User: How does a nanobody grip a mostly helical site where many arginines lie among exposed hydrophobic side chains? The target is a DUF6455 domain-containing protein from Methyloceanibacter, possibly just one domain of it.

Target: MPNSRLLWPTREELRQRYELMDRMMETRGVDVLAALRVDGGLAFIEARAKCRYCQHEGVCRHWLASEGQRGPADFCPNAAFFKSLIES

Starting nanobody: QVQLQESGGGLVQAGGSLRLSCAASGRTDSSYFMGWFRQAPGKEREFVAAVDVELGDTYNADSVKGRFTISRDNAKNTVSLQMNSLKPEDTAVYYCAAISYDLRKGTPYYYWGQGTQVTVSS

Computed backbone of the complex, before any changes:
């Protein structure tokens, strides 16, 4: 890969992506403590990585902003992980 | 490629403390977490603790929460694990890991150290 500045999120952008993940979990009703216990915490770290490198952050922001008329979050790379924790 | 070297393992009595260190060399610019895993005889390797390389956020497995503290020295590219209130069930080989992400496959992958033995006697 070329220089990370051109293709890598800044610290601020990375923090914002983690905030989107947190908001997504909250909006979907995911139990954060349960998420942190899957595979001893490793599943959560891998979910963070998916959001860190996600190419759908704009769609995610729009979905979160669309209160009351939200469709399925199929764009989200963590959709299956979150769903498993909601239905437990 | 990343090379990881653990140090600080040993024999300690229950209730005691140890500090593990892991020095990373090579290309670490693609790694997003560094951390520790452990494997006891007859058990699968399990996650212990990790730290986000960029943000410094830390994560601990429930079994070690409140007893183990992970830290990273960005200037020296090292990760340390302070282990307090050690119990016999903490006996394991502890592996340093660097956790990277394969952009083509969209999956994480791991670099592993050789491991350091921690033995906690009762």
């Amino acid at each position: 890969m070329p220089n990370s500045r051109l293709l890598w999120p800044t610290r601020e952008e990375l923090r914002q992506r983690y905030e989107l993940m947190d908001r997504m979990m909250e909006t979907r009703g995911v139990d954060v403590l349960a998420a942190l216990r899957v595979d001893g915490g490793l599943a959560f770290i891998e979910a963070r990585a998916k959001c860190r490198y996600c190419q759908h952050e704009g769609v995610c922001r729009h979905w979160l902003a669309s209160e009351g008329q939200r469709g399925p979050a199929d764009f989200c790379p963590n959709a299956a992980f979150f769903k498993s924790l909601i239905e437990s | 490629q990343v090379q990881l070297q653990e140090s600080g393992g040993g024999l300690v009595q229950a209730g005691g403390s140890l500090r593990l260190s892991c020095a990373a060399s090579g290309r670490t610019d693609s790694s997003y977490f560094m951390g520790w895993f452990r494997q006891a005889p007859g058990k699968e390797r399990e996650f212990v603790a990790a730290v986000d390389v960029e943000l410094g956020d830390t994560y601990n497995a429930d079994s070690v929460k409140g007893r183990f503290t992970i830290s990273r020295d960005n200037a020296k590219n090292t990760v340390s694990l302070q282990m307090n209130s050690l119990k016999p069930e903490d006996t394991a080989v502890y592996y340093c890991a660097a956790i990277s992400y394969d952009l083509r496959k969209g999956t994480p992958y791991y670099y592993w150290g050789q491991g350091t033995q921690v033995t906690v006697s009762s």

Reply: It has to cover the greasy surfaces while accommodating the charges. All structures and binding effects here are computed predictions, not measurements. Numbering is sequential along each chain, without an antibody scheme. Swapped residues are the binder's, and the partners they touch are the target's.

User: The first round makes S30->D and F33->L in CDR1. S30 grazes target W8, and F33 rests on I45 and R48. What happens?

Reply: The variant scores below the start, which remains the current lead. D30 still grazes W8, while L33 keeps I45 but loses R48, suggesting that leucine lacks the ring's reach.

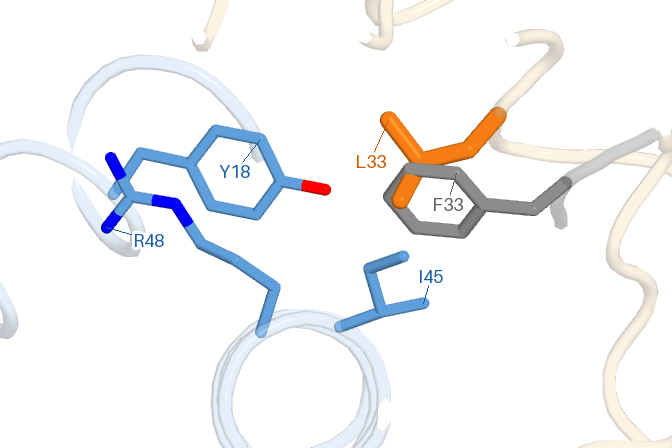
F33->L by target I45 and R48, with the old side chain gray, the new orange and the target blue. Only one of the repeated predictions is pictured each time, with dashes for its possible hydrogen bonds; a bond that most other predictions lack is treated as absent in the text.

User: What about F33->Y, D52->L and Y101->F? F33 touches I45 and R48, CDR2's D52 hydrogen-bonds to Y18, and CDR3's Y101 lies against A49 and Y53.

Reply: That scores far below the current lead. No reliable pose emerges, so blaming the removal of Y18's polar partner is only a guess.

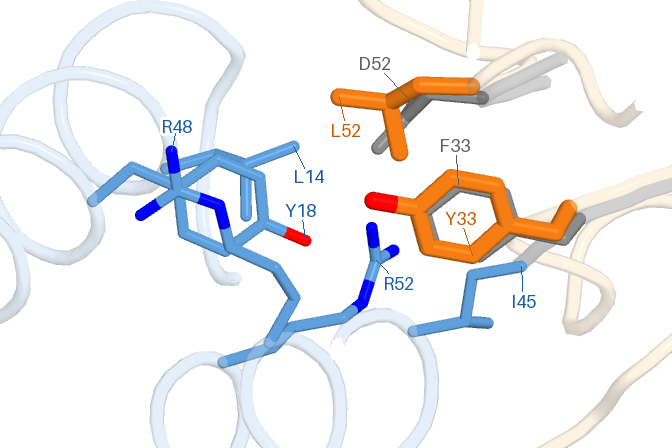
F33->Y and D52->L near target Y18, I45 and R48.

User: And Y32->F with D52->E? Y32, in CDR1, touches target A49 and R52, while D52 bonds to Y18.

Reply: It scores about level, so neither swap is kept. F32 holds the same partners, and E52 meets Y18 and forms a salt bridge with target R52. A longer acid apparently fits.

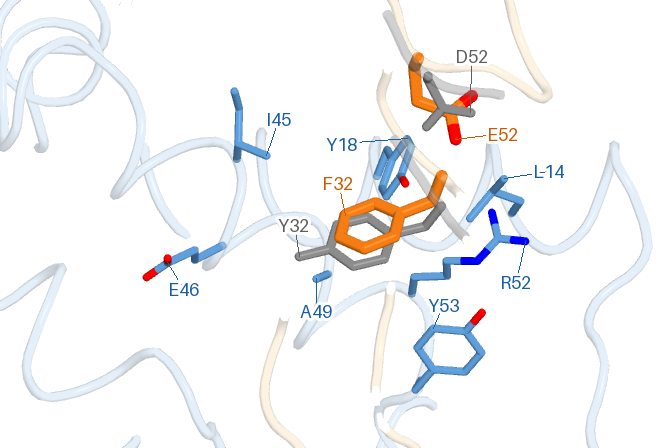
Y32->F and D52->E near target Y18, A49 and R52.

User: Next come L55->I, Y59->N and P108->S. In CDR2, L55 nestles among R11, L14, R15 and Y18, and Y59 touches F44 and hydrogen-bonds to R48. CDR3's P108 touches E46.

Reply: The result is essentially a tie. I55 keeps leucine's partners, which may cushion the other changes: N59 touches I45 instead, S108 only brushes E46 and A49, and binder F33 loses R48.

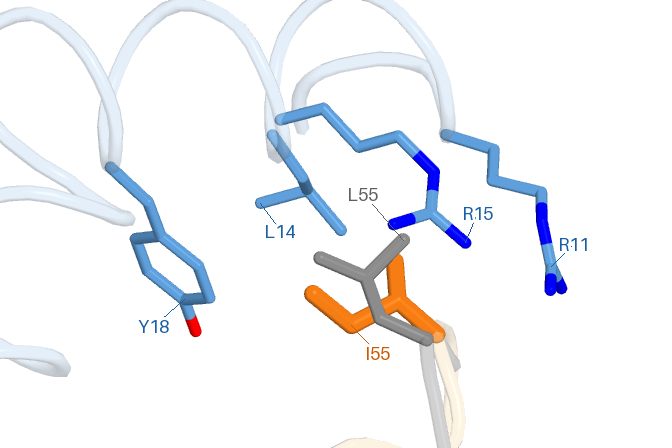
L55->I among target R11, L14, R15 and Y18.

User: How do S30->A and Y110->F fare? S30 grazes W8, and Y110, in CDR3, touches L42 and hydrogen-bonds to E46.

Reply: They score below the current lead. A30 has no stable partner, and F110 keeps only L42. The missing hydroxyl bond to E46 is a plausible cost.

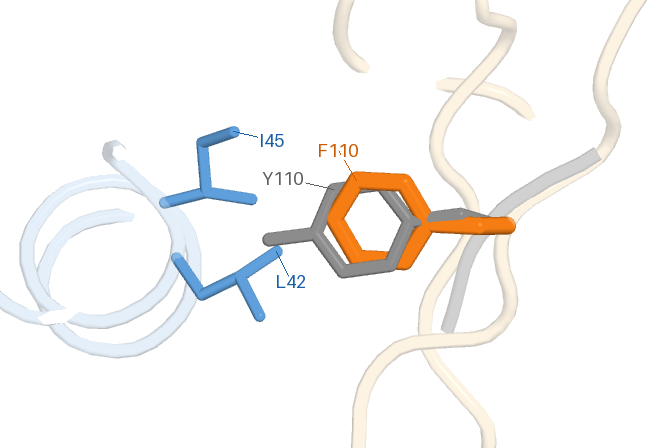
Y110->F near target L42 and I45, with the old binder overlaid on the new pose.

User: Take D52->V and Y101->F, where D52 bonds to Y18 and Y101 touches A49 and Y53.

Reply: This pair scores below the current lead and cannot be placed with confidence. Both swaps remove polar groups, and either could be responsible.

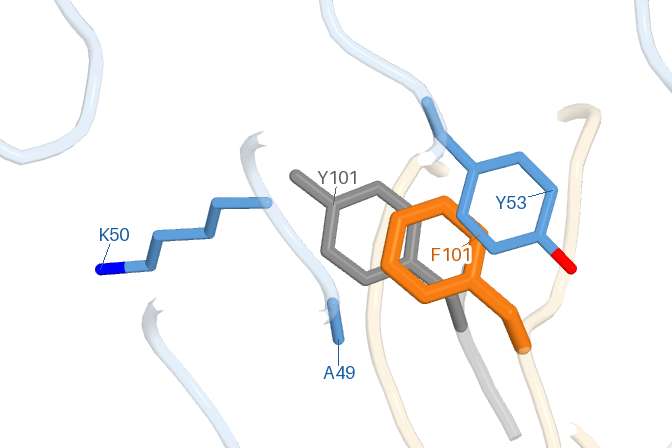
Y101->F near target A49, K50 and Y53.

User: What of D29->N, E54->L and Y110->H? CDR1's D29 grazes W8, CDR2's E54 touches L14 and makes a backbone hydrogen bond with R11, and Y110 engages L42 and E46.

Reply: They score roughly even with the current lead. N29 has no lasting contact, L54 keeps the backbone bond and touches R52, and H110 holds only L42. Binder D62 loses its salt bridge to R37, and Y101 loses Y53. A new bridge from binder framework R45 to target D39 may compensate.

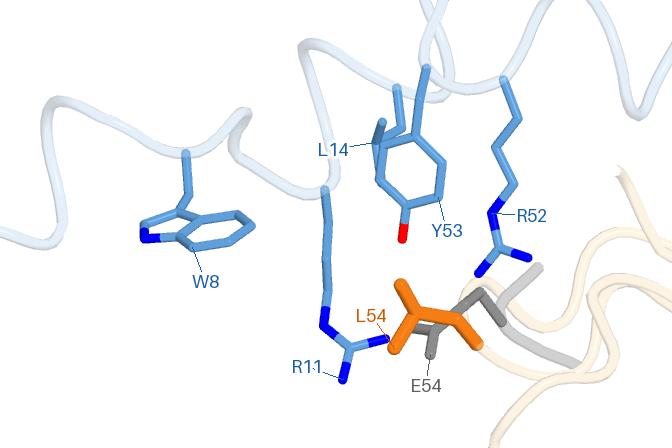
E54->L near target R11, L14 and R52.

User: Consider Y32->W, D52->F and Y110->S. Y32 touches A49 and R52, D52 bonds to Y18, and Y110 engages L42 and E46.

Reply: The design scores below the current lead, and its pose shifts. W32 adds Y53, F52 moves to F44, I45 and R48, and S110 merely skims L42. Binder D57 trades its bridge with R15 for R48, and D62 loses R37. The added bulk may displace the nanobody.

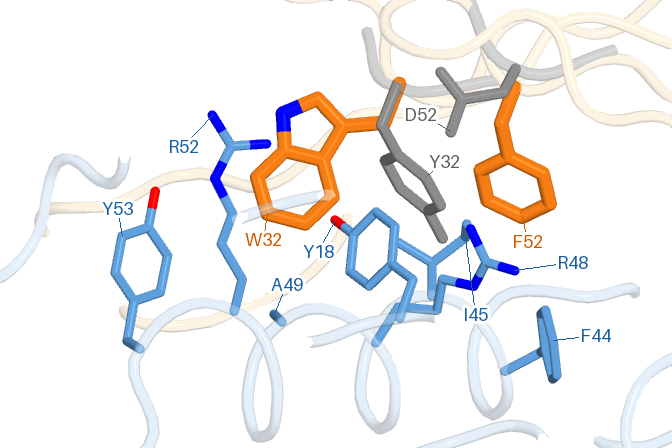
Y32->W and D52->F near target F44, R48 and Y53, with the old binder overlaid on the new pose.

User: And D29->K with Y110->F? D29 brushes W8, and Y110 meets L42 and E46.

Reply: The current lead scores above this variant. K29 finds no steady partner, though binder S30 settles on W8. F110 again keeps L42 without E46, strengthening the case for the hydroxyl.

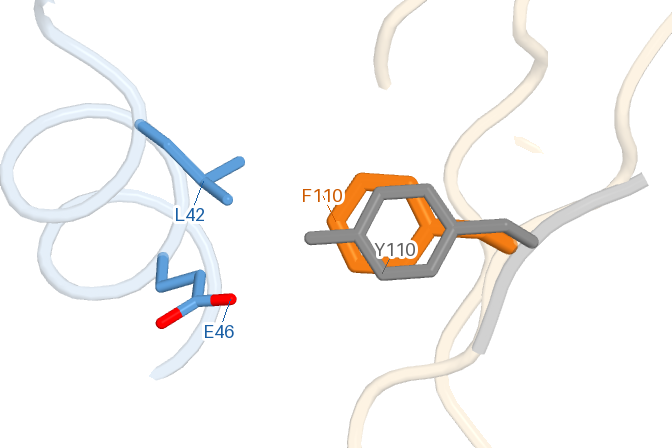
Y110->F beside target L42 and E46.

User: This round has E54->R, Y59->L and I99->R. E54 contacts R11 and L14, Y59 contacts F44 and R48, and CDR3's I99 grazes I45.

Reply: It scores far below the current lead, with no trustworthy pose. Added positive charges may be repelled by the arginine-rich site.

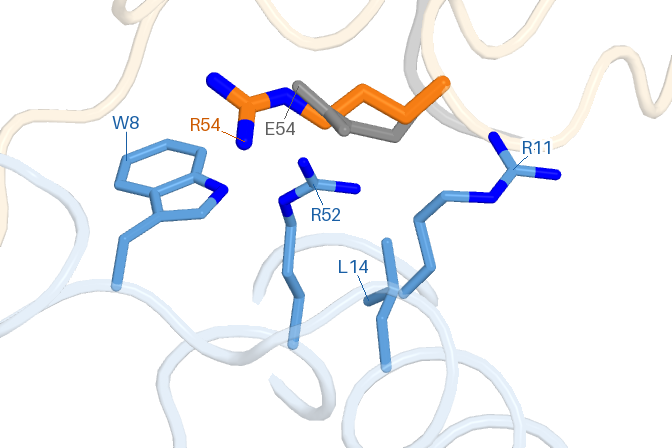
E54->R near target R11 and R52, with the variant overlaid on the earlier design's pose.

User: What about D52->E and E54->I? D52 bonds to Y18, and E54 contacts R11 and L14.

Reply: The standing hardly changes. E52 touches Y18 and bridges to target R52, I54 keeps both partners, and binder D57 loses R15. Position 54's bond to R11 uses the backbone, which probably makes that acid dispensable.

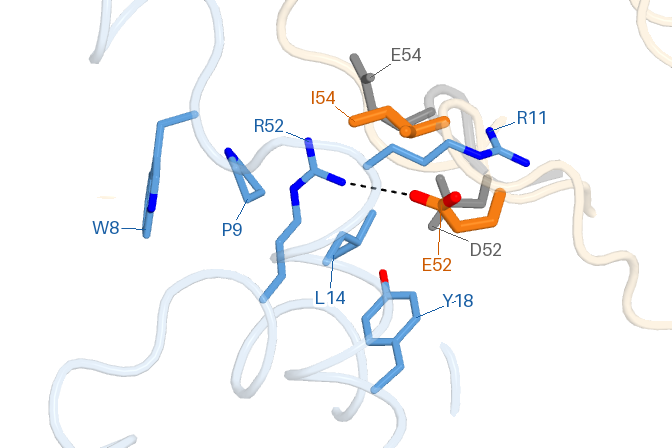
E54->I and D52->E near target R11, Y18 and R52.

User: Try L55->I with Y59->W. L55 sits among R11, L14, R15 and Y18, and Y59 touches F44 and bonds to R48.

Reply: Together they score below the current lead. I55 adds a backbone bond with R15, and W59 touches F44 and R48 without the hydrogen bond. Since I55 is tolerated in an earlier round, tryptophan is the likelier cause, though contacts gained elsewhere leave the explanation unclear.

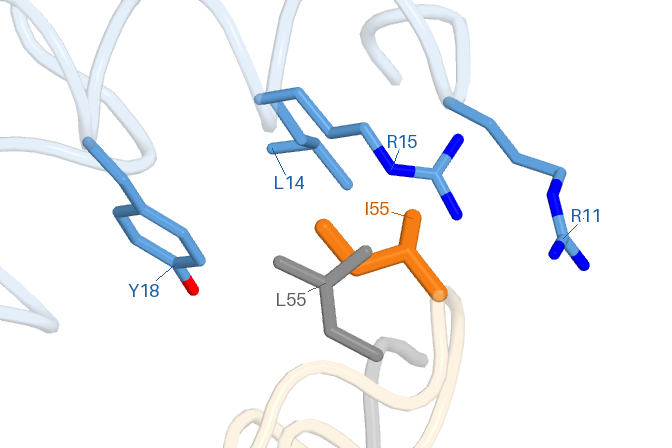
L55->I beside target R11, L14, R15 and Y18.

User: How about Y32->D, D52->E and Y110->Q? Y32 rests on A49 and R52, D52 bonds to Y18, and Y110 engages L42 and E46.

Reply: That combination scores below the current lead. Both new acids bridge to target R52, but D32 leaves A49, and Q110 loses E46 and scarcely reaches L42. Extra salt bridges seemingly cannot repay those losses.

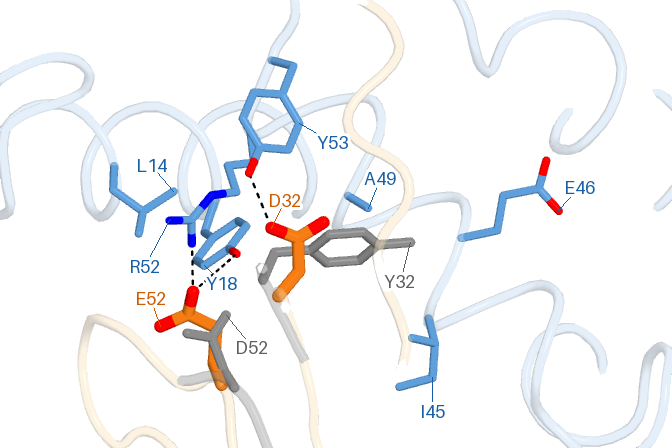
Y32->D and D52->E near target Y18, R52 and Y53.

User: Next are Y32->A, L55->F and P108->H. Y32 touches A49 and R52, L55 lies among R11, L14, R15 and Y18, and P108 touches E46.

Reply: This scores above the current lead and replaces it, carrying all three swaps forward. A32 keeps only A49, F55 retains leucine's partners, and H108 touches E46 and K50 and hydrogen-bonds to E46's backbone. Binder Y59 gains L36 but loses its R48 bond. A broader ring at 55 or the new bond at 108 could explain the gain, but neither is isolated.

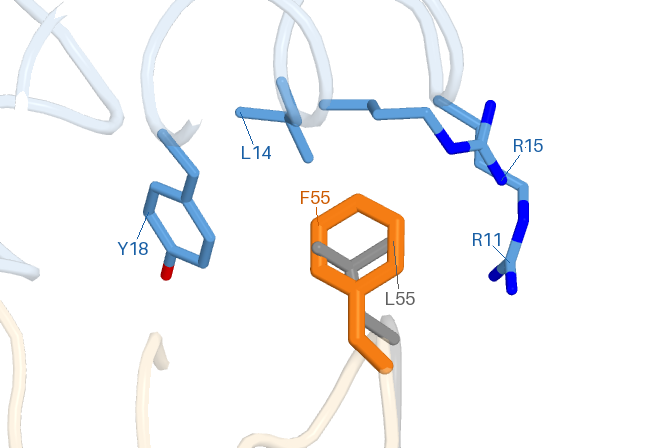
L55->F among target R11, L14, R15 and Y18.

User: From there, what do A32->Y, F33->Y and H108->P do? A32 touches A49, F33 touches I45 and R48, and H108 holds E46 and K50.

Reply: They score below the current lead. Y32 meets R52 and Y53, Y33 adds a bond to Y18, and P108 has no stable contact. Losing histidine's hold may be the cost.

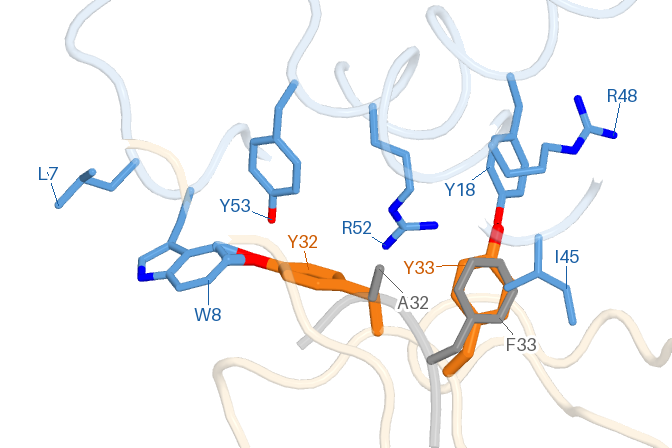
F33->Y and A32->Y near target Y18, R48 and R52.

User: And A32->I with E54->L? A32 touches A49, while E54 now has both a backbone bond and a salt bridge with R11.

Reply: Scoring above the current lead, this design takes its place with both swaps. I32 spans A49, R52 and Y53 and makes a backbone bond with R52. L54 keeps the R11 backbone bond and joins F55 against target R52, and binder D57 regains R15. Nonpolar packing around R52's long side chain probably helps.

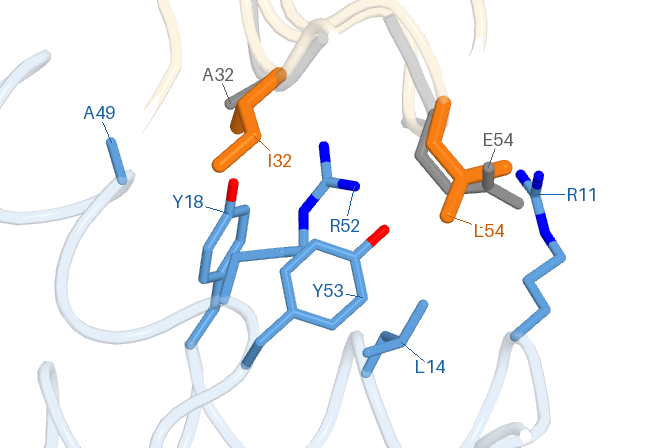
A32->I and E54->L near target R11, A49, R52 and Y53.

User: What follows from Y59->E, I99->V and Y101->W? Y59 now covers L36, F44 and I45, I99 grazes I45, and Y101 touches A49 and K50.

Reply: The variant scores far below the current lead, and its placement is uncertain. A charge on the hydrophobic patch or crowding at 101 might be responsible.

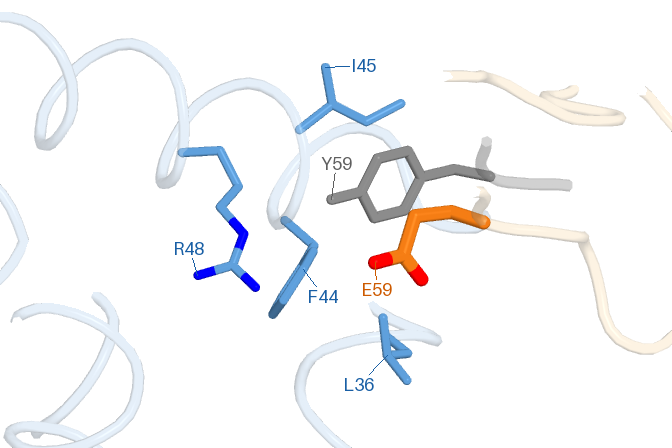
Y59->E near target L36, F44 and I45.

User: Consider I32->Y, F55->L and Y110->A. I32 spans A49, R52 and Y53, F55 touches R11, L14, R15, Y18 and R52, and Y110 bonds to E46.

Reply: These score far below the current lead. There is no dependable pose, but undoing two adopted swaps while removing a partner for E46 plausibly weakens several areas at once.

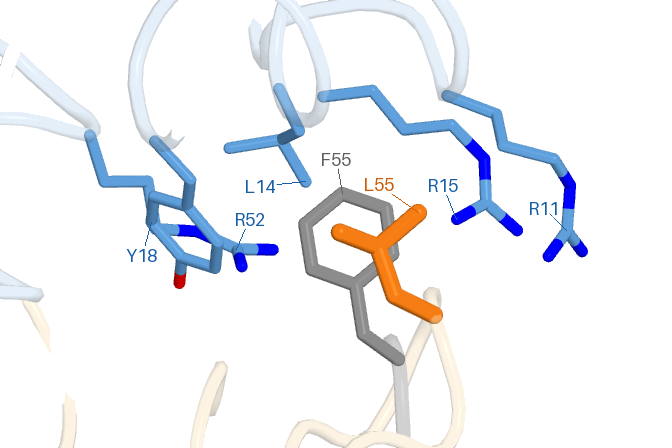
F55->L near target L14, R15, Y18 and R52.

User: What about Y101->A and Y110->R? Y101 rests on A49 and K50, and Y110 bonds to E46.

Reply: The pair scores far below the current lead. A101 touches Y53 instead, and R110 bridges to E46, while binder I32 and H108 lose their hydrogen bonds. The tyrosines may brace the wider interface in a way a salt bridge cannot.

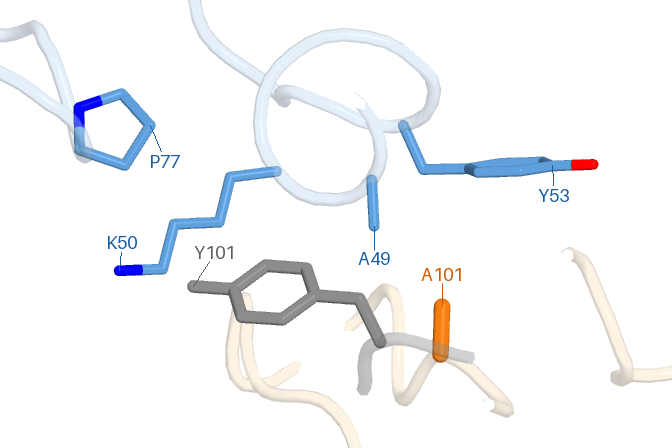
Y101->A near target A49, K50 and Y53.

User: Which design comes out best, and what does this target want?

Reply: The best carries Y32->I, E54->L, L55->F and P108->H. It scores far above the start, with moderate confidence in its predicted interface.

Final nanobody: QVQLQESGGGLVQAGGSLRLSCAASGRTDSSIFMGWFRQAPGKEREFVAAVDVLFGDTYNADSVKGRFTISRDNAKNTVSLQMNSLKPEDTAVYYCAAISYDLRKGTHYYYWGQGTQVTVSS

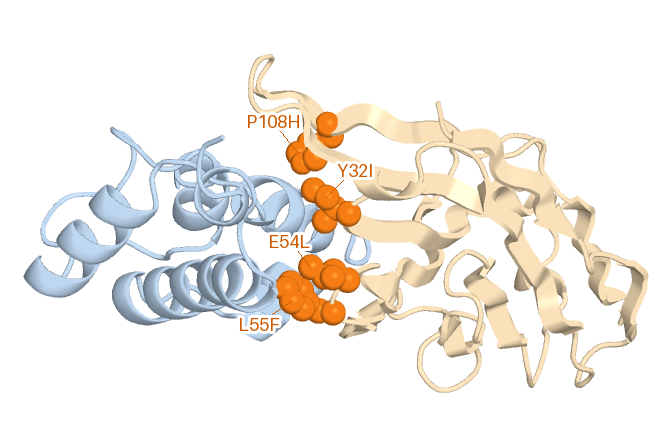
The final complex, with the target pale blue, the binder pale orange and changed side chains as orange spheres.

The predictions favor hydrophobic binder residues around target R52: isoleucine at 32, leucine at 54 and phenylalanine at 55, which also covers the helix from R11 to Y18. They favor histidine at 108 against E46 and K50. These swaps arrive in groups, so individual credit is uncertain.

Binder aromatics F33, F37, F47 and Y59 cover the patch of target L36, L42, F44 and I45. An acid at binder position 52 suits Y18 and R52, while D57 and D62 pair with target R15 and R37. Tyrosines are favored at 101, over A49 and K50, and at 110, bonding to E46.

Designs tend to fare worse in the predictions when they add positive charges, make position 52 nonpolar, put an acid at 59 or replace those CDR3 tyrosines, even when a new salt bridge appears.